# Changing a minibinder against an SCP-2 family protein

The target is an SCP-2 sterol transfer family protein from Bacteroidota.

Target sequence: MSEITEIEKPSEILKTVDEVIASMQYRFHPENCTNLKAIYQWQLKNPDRNFYISIDCGTFQITEGEHPSPNVTVETDTEVYLKLVNGQMKDVIAVVTGKLRVRGSISTAQKLNRIFI

Starting binder: QSPFEKVISEFYREFLKELEKFEEFDEETYRIIIAYTRIYRRIKDKNPELAIAILAFLIELLRRRRRQ

The predicted pose of the binder on its target:
Amino acid sequence: MSEITEIEKPSEILKTVDEVIASMQYRFHPENCTNLKAIYQWQLKNPDRNFYISIDCGTFQITEGEHPSPNVTVETDTEVYLKLVNGQMKDVIAVVTGKLRVRGSISTAQKLNRIFI
Amino acid sequence: QSPFEKVISEFYREFLKELEKFEEFDEETYRIIIAYTRIYRRIKDKNPELAIAILAFLIELLRRRRRQ
Repeated sequence: MSEITEIEKPSEILKTVDEVIASMQYRFHPENCTNLKAIYQWQLKNPDRNFYISIDCGTFQITEGEHPSPNVTVETDTEVYLKLVNGQMKDVIAVVTGKLRVRGSISTAQKLNRIFI
Repeated sequence: QSPFEKVISEFYREFLKELEKFEEFDEETYRIIIAYTRIYRRIKDKNPELAIAILAFLIELLRRRRRQ
């Protein structure tokens, strides 16, 4: 019997923000953030929800609410956020079409794509 | 409908098509895309000739970056 050694990524479409947050431990790649300390603030609308992801040298923590000084702030509708996480829309398309607003360090924002896959 | 609106729509569609071809961007290219798209959205109804010029520039930028 062969043993499956790959981390099994959830293949289901994520339907809620709670499901996305719960999935993050399975999508996290600590090897891609060993030298990073950054706060990524999410401001979701319709329904409204604010949380931030704290990256600390290969670890992460999710906290509800707003951080006073995040490195990156991402503002988008909850529906758009779910499409992005599910791979149904590319982030650059969302930015260009005005559906996603990114503030703060662009280089730090771009690192997120390799941290949570 | 004005002739500018049709041309803008065609350029915008082409711009999005070129964007879809990229998996990622370097920081400089991403900043240019964000900045010029913000300008485009603010002025497209007020200055359609500039809107077309912005889109044409972005399309050419993306085509050149894809070739290297």

All structures and binding effects described here are predicted by computer, not measured at the bench.

## The binder's helices and the target's Lys90 to Thr97 stretch

Round 1 changes binder arginine 67 to alanine in helix 3, where the arginine has no lasting contact with the target. Predicted binding is about unchanged. Alanine makes no contact either, and the starting design stays.

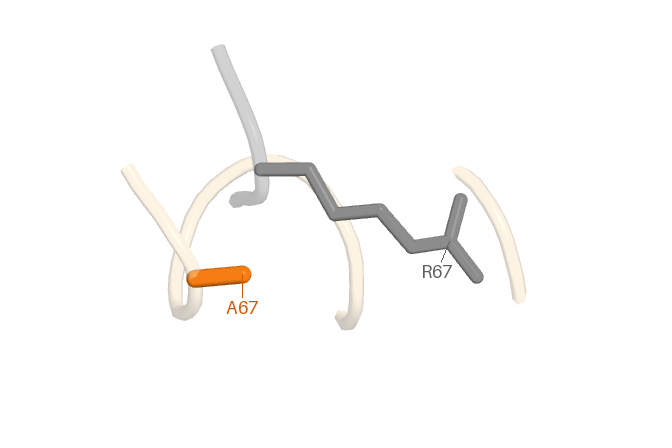
Arginine 67 to alanine, with the old side chain gray and the new one orange; target residues, blue in close-ups, are too distant to appear. In every panel, a dashed line is a polar contact in that particular model; the discussion ignores those that don't recur across predictions.

Round 2 pairs tyrosine 12 to threonine with arginine 41 to isoleucine. Tyr12 in helix 1 grazes target Val96 and Thr97, while Arg41 in helix 2 hydrogen-bonds to the target backbone at Val95 and Val96. Predicted binding is reduced. Thr12 loses contact, and Ile41, whose side chain cannot hydrogen-bond, only brushes Val96. Either loss could matter.

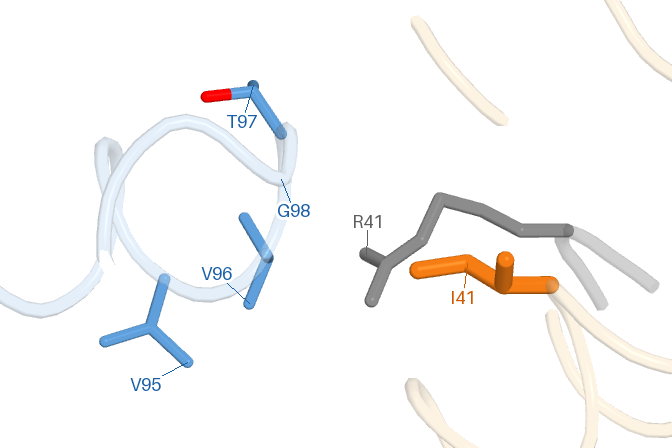
Arginine 41 to isoleucine, beside target Val95, Val96, Thr97 and Gly98.

Round 3 changes glutamate 20 to glutamine in helix 1. Glu20 rests against target Ile93 and makes a backbone hydrogen bond to target Lys90. Predicted binding stays level. Glutamine keeps both contacts, so the charge seems dispensable.

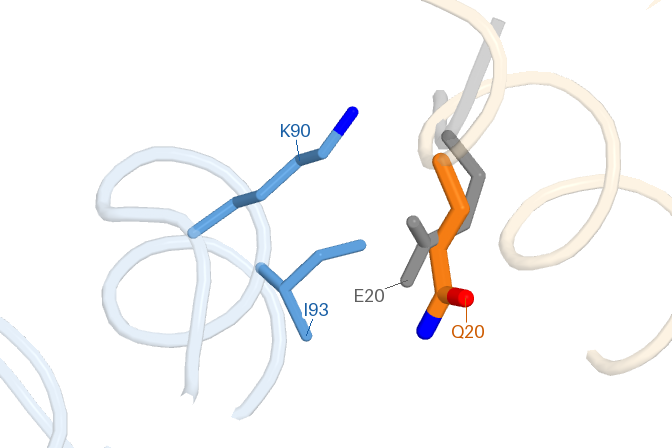
Glutamate 20 to glutamine, with target Lys90 and Ile93.

Round 4 combines tyrosine 12 to phenylalanine with arginine 66 to alanine. Tyr12 skims target Val96 and Thr97, and Arg66 in helix 3 has no steady partner. Predicted binding is improved, and both changes carry forward. Phe12 settles against those two residues, while Ala66 makes no contact. Losing the hydroxyl may suit this largely nonpolar patch, though neither change is tested alone.

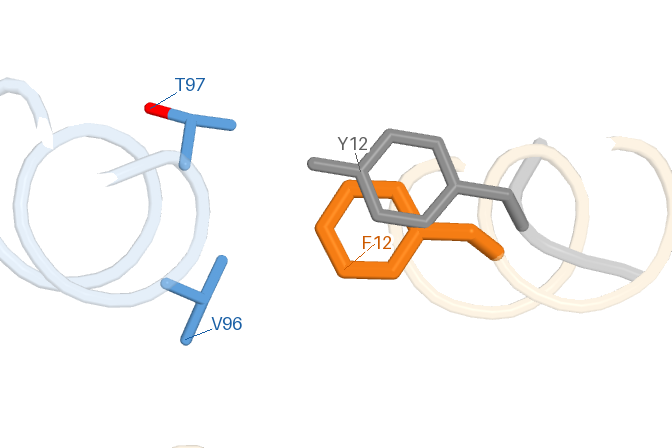
Tyrosine 12 to phenylalanine, next to target Val96 and Thr97.

## Around target Val92

Round 5 changes tyrosine 30 to asparagine in helix 2. In the best design so far, Tyr30 hydrogen-bonds to target Asp91 and lies against target Val92 and Gln110. The change is predicted to destabilize the complex greatly. Only the Gln110 contact survives, probably because a short amide cannot span the space the ring fills.

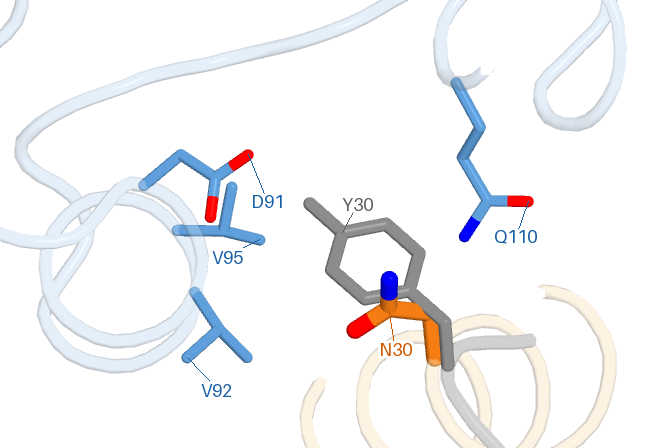
Tyrosine 30 to asparagine, among target Asp91, Val92, Val95 and Gln110.

Round 6 changes leucine 19 to proline in helix 1, where the leucine nestles among target Val92, Ile93 and Val96. Predicted binding is sharply reduced, and no reliable bound arrangement emerges. Proline lacks the backbone NH a helix needs, so it likely distorts the helix as well as removing hydrophobic contact.

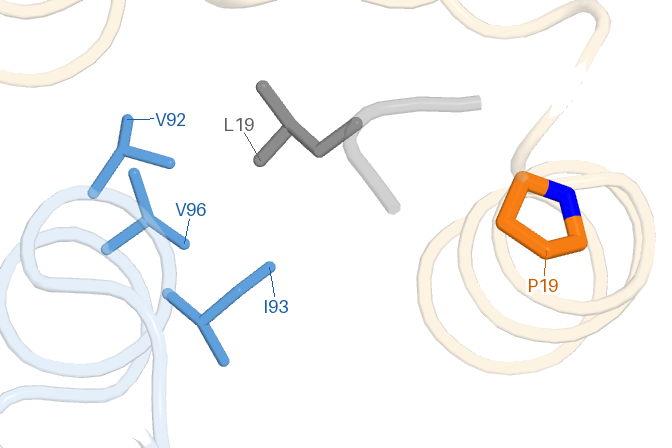
Leucine 19 to proline, overlaid on the earlier design's pose, with target Val92, Ile93 and Val96.

Round 7 makes two changes, leucine 19 to phenylalanine and arginine 41 to methionine. Leu19 covers that same hydrophobic cluster, and Arg41 bonds to the target backbone. Together they are predicted to destabilize the complex. The binder shifts, Phe19 meets only target Val92, and Met41 just grazes target Val96 and Thr97. Binder Glu20 trades its backbone bond to target Lys90 for a salt bridge. Both the ring's bulk and the lost arginine bonds may contribute.

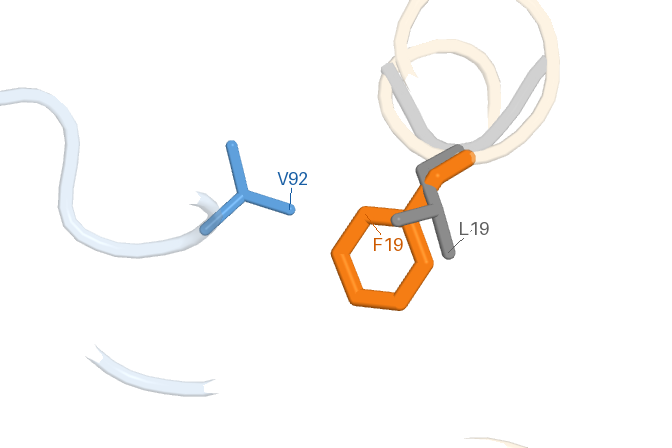
Leucine 19 to phenylalanine near target Val92, with the old binder overlaid on the new pose.

Round 8 joins phenylalanine 25 to tyrosine with arginine 38 to asparagine. Phe25, in the loop after helix 1, leans on target Val92, and Arg38 in helix 2 hydrogen-bonds to the backbone of target Val102. Predicted binding is reduced. Tyr25 retains Val92 and makes a backbone hydrogen bond to target Gln110, while Asn38 loses contact. The added hydroxyl, the asparagine or both could be responsible.

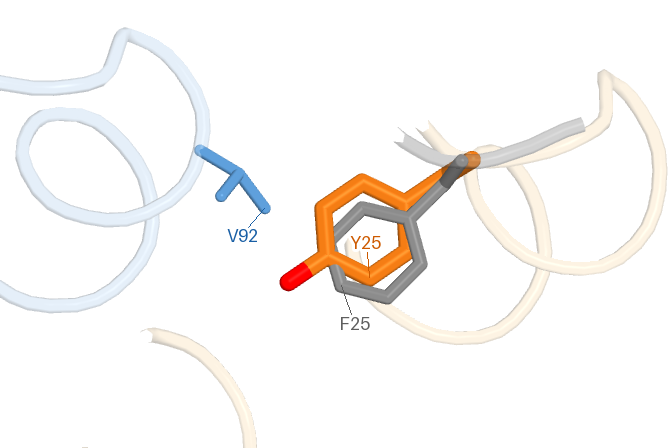
Phenylalanine 25 to tyrosine, beside target Val92.

Round 9 changes arginine 38 to glutamate, reversing the charge of the residue bonded to target Val102. Predicted binding is essentially unchanged. Glu38 has no steady contact, so that bond appears expendable, which points suspicion toward Tyr25 in round 8.

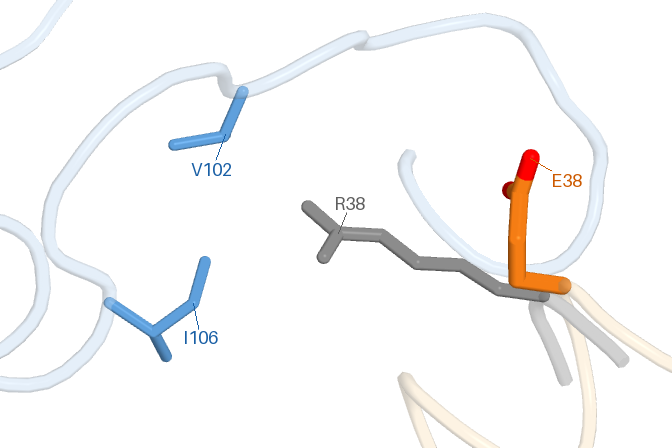
Arginine 38 to glutamate, with target Val102 and Ile106.

Round 10 pairs phenylalanine 25 to leucine with threonine 37 to leucine. Phe25 touches target Val92, and Thr37 in helix 2 touches target Val96. The pair is predicted to destabilize the complex. Both leucines keep those partners, but binder Tyr30 exchanges target Val92 and Gln110 for Val95, and binder Phe22 loses its backbone bond to target Lys90. The new shapes may fit less well, though their effects cannot be separated.

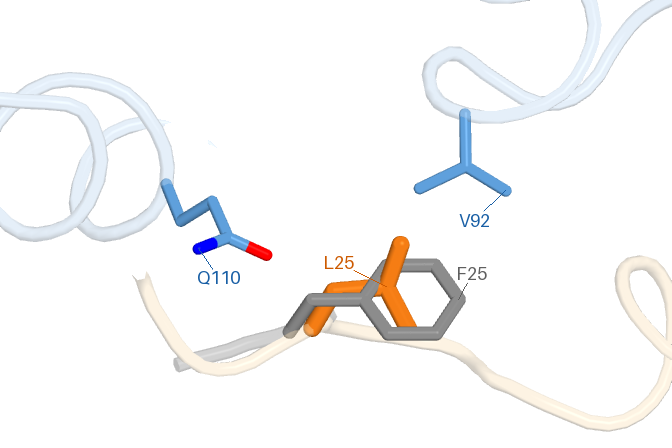
Phenylalanine 25 to leucine near target Val92 and Gln110, with the old binder overlaid on the new pose.

Round 11 changes tyrosine 30 to glutamine, replacing the side chain that reaches target Asp91, Val92 and Gln110. Predicted binding is greatly reduced, and the binder cannot be placed with confidence. As with asparagine, an amide seems a poor substitute for a broad aromatic surface.

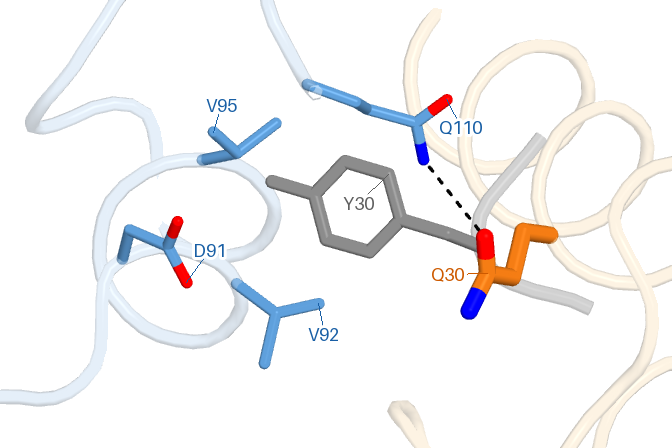
Tyrosine 30 to glutamine, with target Asp91, Val92, Val95 and Gln110.

Round 12 combines glutamate 20 to glutamine with aspartate 26 to glycine. Glu20 contacts target Lys90 and Ile93, and Asp26 in the loop brushes target Gln110. Predicted binding is about the same. The contacts persist, suggesting that neither charge matters much, and the round 4 design remains the best so far.

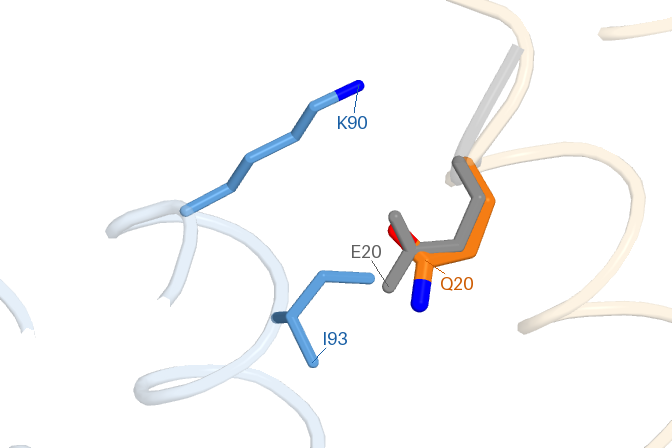
Glutamate 20 to glutamine, beside target Lys90 and Ile93.

## Facing target Val95 and Val96

Round 13 changes isoleucine 34 to alanine in helix 2, where the isoleucine presses against target Val95. Predicted binding is greatly improved, and this becomes the best design so far.

Ala34 hardly reaches Val95, but binder Tyr30 now lies against it, leaving target Val92 and Gln110. Binder Glu27 gains contact with target Ile106 and a hydrogen bond to its backbone, while binder Leu16 leaves target Thr97. The bulky isoleucine plausibly keeps helix 2 from seating well, so trimming it lets its neighbors fit better.

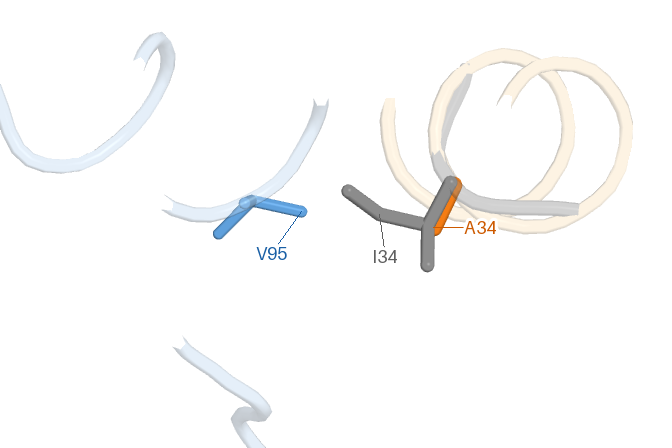
Isoleucine 34 to alanine near target Val95, with the old binder overlaid on the new pose.

Round 14 changes tyrosine 30 to phenylalanine, with the ring now resting on target Val95 and Ile106. Predicted binding is reduced. Phe30 keeps both partners, so the hydroxyl seems useful for a reason the contacts do not reveal.

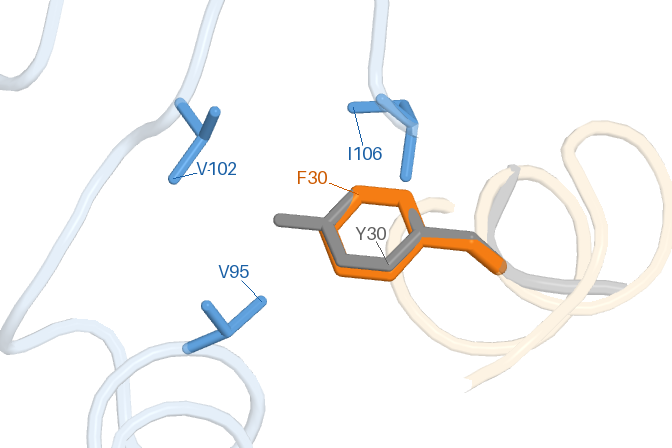
Tyrosine 30 to phenylalanine, among target Val95, Val102 and Ile106.

Round 15 changes threonine 37 to serine at its contact with target Val96. Predicted binding is effectively unchanged. Serine still touches the valine, suggesting that the methyl group adds little, and Thr37 stays.

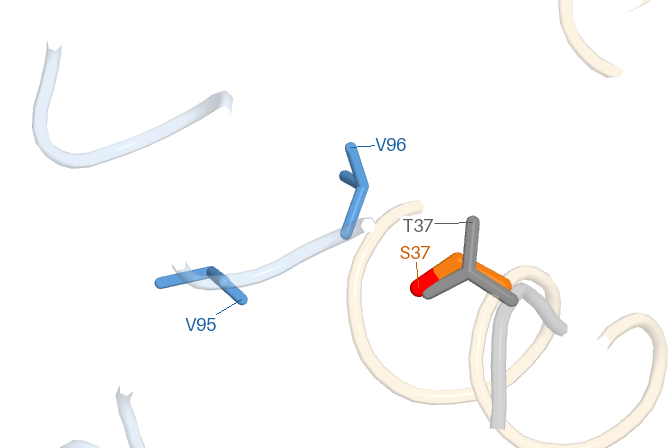
Threonine 37 to serine, next to target Val95 and Val96.

Round 16 changes leucine 19 to phenylalanine on its own. Leu19 now sits against target Val92 and Val96. The change is predicted to destabilize the complex severely. Phe19 keeps both partners, and binder Glu20 gains a salt bridge to target Lys90. However, binder Phe25 loses target Val92 and binder Tyr30 loses target Val95, as though the larger ring props the interface open.

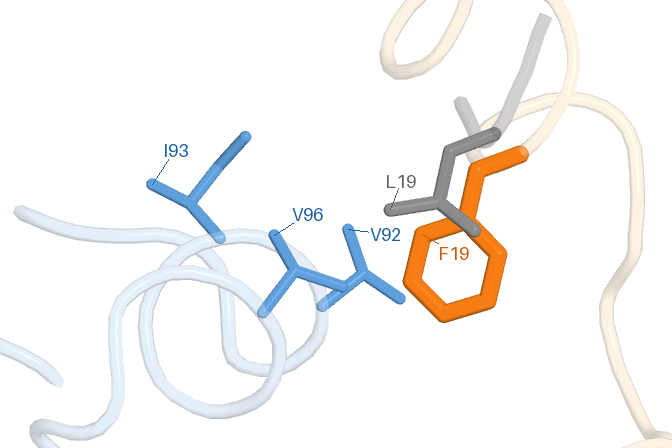
Leucine 19 to phenylalanine, with target Val92, Ile93 and Val96.

## The binder's loop and the start of helix 2

Round 17 pairs phenylalanine 25 to leucine with alanine 66 to arginine. Phe25 touches target Val92 and makes a backbone hydrogen bond to target Gln110, while Ala66 has no partner. Predicted binding is reduced. Leu25 keeps the bond but loses Val92, and binder Glu27 loses its bond to target Ile106. Since Arg66 makes no contact, the smaller loop residue is the likelier cause.

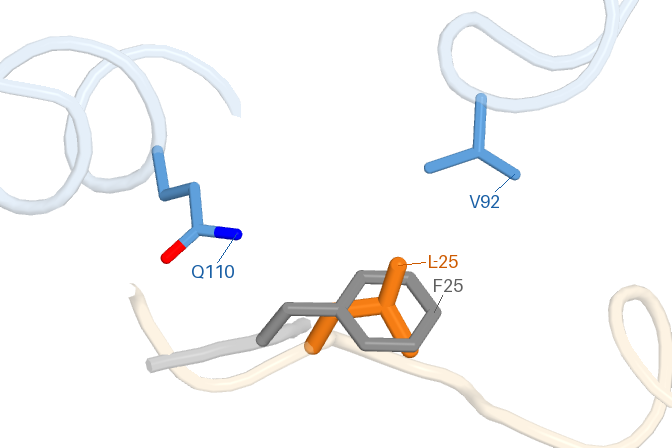
Phenylalanine 25 to leucine, beside target Val92 and Gln110.

Round 18 changes glutamate 27 to aspartate. Glu27 lies along target Ile106 and hydrogen-bonds to its backbone. The shortening is predicted to destabilize the complex. Asp27 bonds to the backbone of target Ser107 instead and loses Ile106. The charge is the same, so reach probably matters.

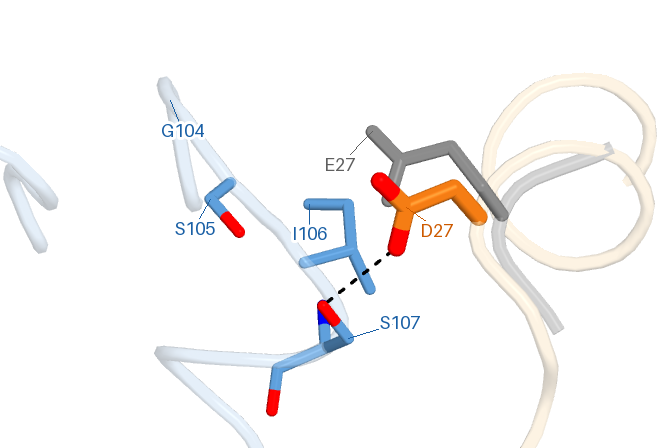
Glutamate 27 to aspartate, with target Gly104, Ser105, Ile106 and Ser107.

Round 19 changes glutamate 27 to asparagine at that same contact with target Ile106. Predicted binding is again reduced. Asn27 also switches to the backbone of target Ser107, supporting the idea that a side chain this short, charged or neutral, cannot replace glutamate.

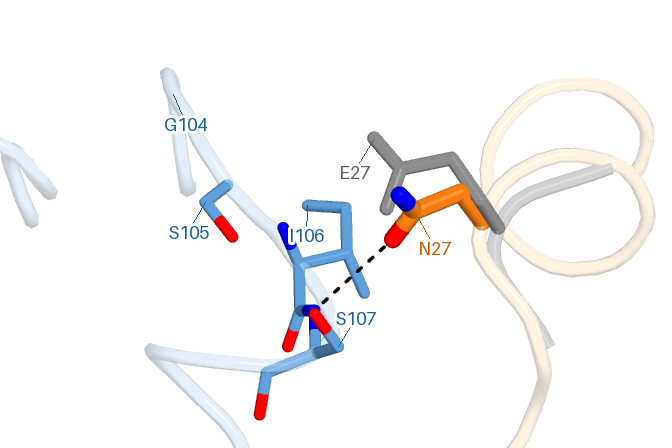
Glutamate 27 to asparagine, with target Gly104, Ser105, Ile106 and Ser107.

## The interface as a whole

The best design overall comes from round 13 and carries tyrosine 12 to phenylalanine, isoleucine 34 to alanine and arginine 66 to alanine. Its predicted binding is greatly improved over the start, and its interface is modelled with confidence.

Final binder: QSPFEKVISEFFREFLKELEKFEEFDEETYRIIAAYTRIYRRIKDKNPELAIAILAFLIELLRRRARQ

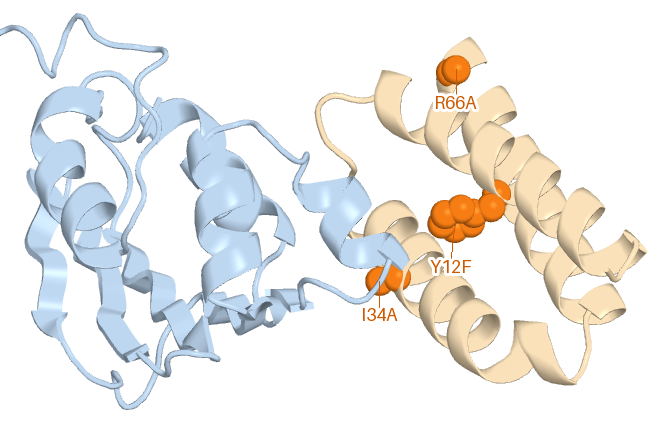
The final complex, with the target pale blue, the binder pale orange and side chains that differ from the start as orange spheres.

The predictions favor a binder that covers the target's Val92, Val95, Val96, Thr97 and Ile106 with well-sized, largely hydrophobic side chains. On the binder, that means leucine at 19, phenylalanine at 25, tyrosine at 30 and a small alanine at 34. Phenylalanine at 12 also looks useful, and Phe15 touches target Val96 but is untested.

The favored polar contacts come from long side chains that reach the target backbone: binder Glu27 to target Ile106, and binder Arg41 to target Val96. The evidence for positions 12, 25 and 41 comes only from paired changes. Binder positions 20, 26 and 67 tolerate the changes tried, as do 37 with serine and 38 with glutamate.

The predictions argue against proline or phenylalanine at 19, amides or loss of the hydroxyl at 30, and shorter side chains at 27. They also disfavor the bulk of isoleucine at 34, even though it makes a direct hydrophobic contact.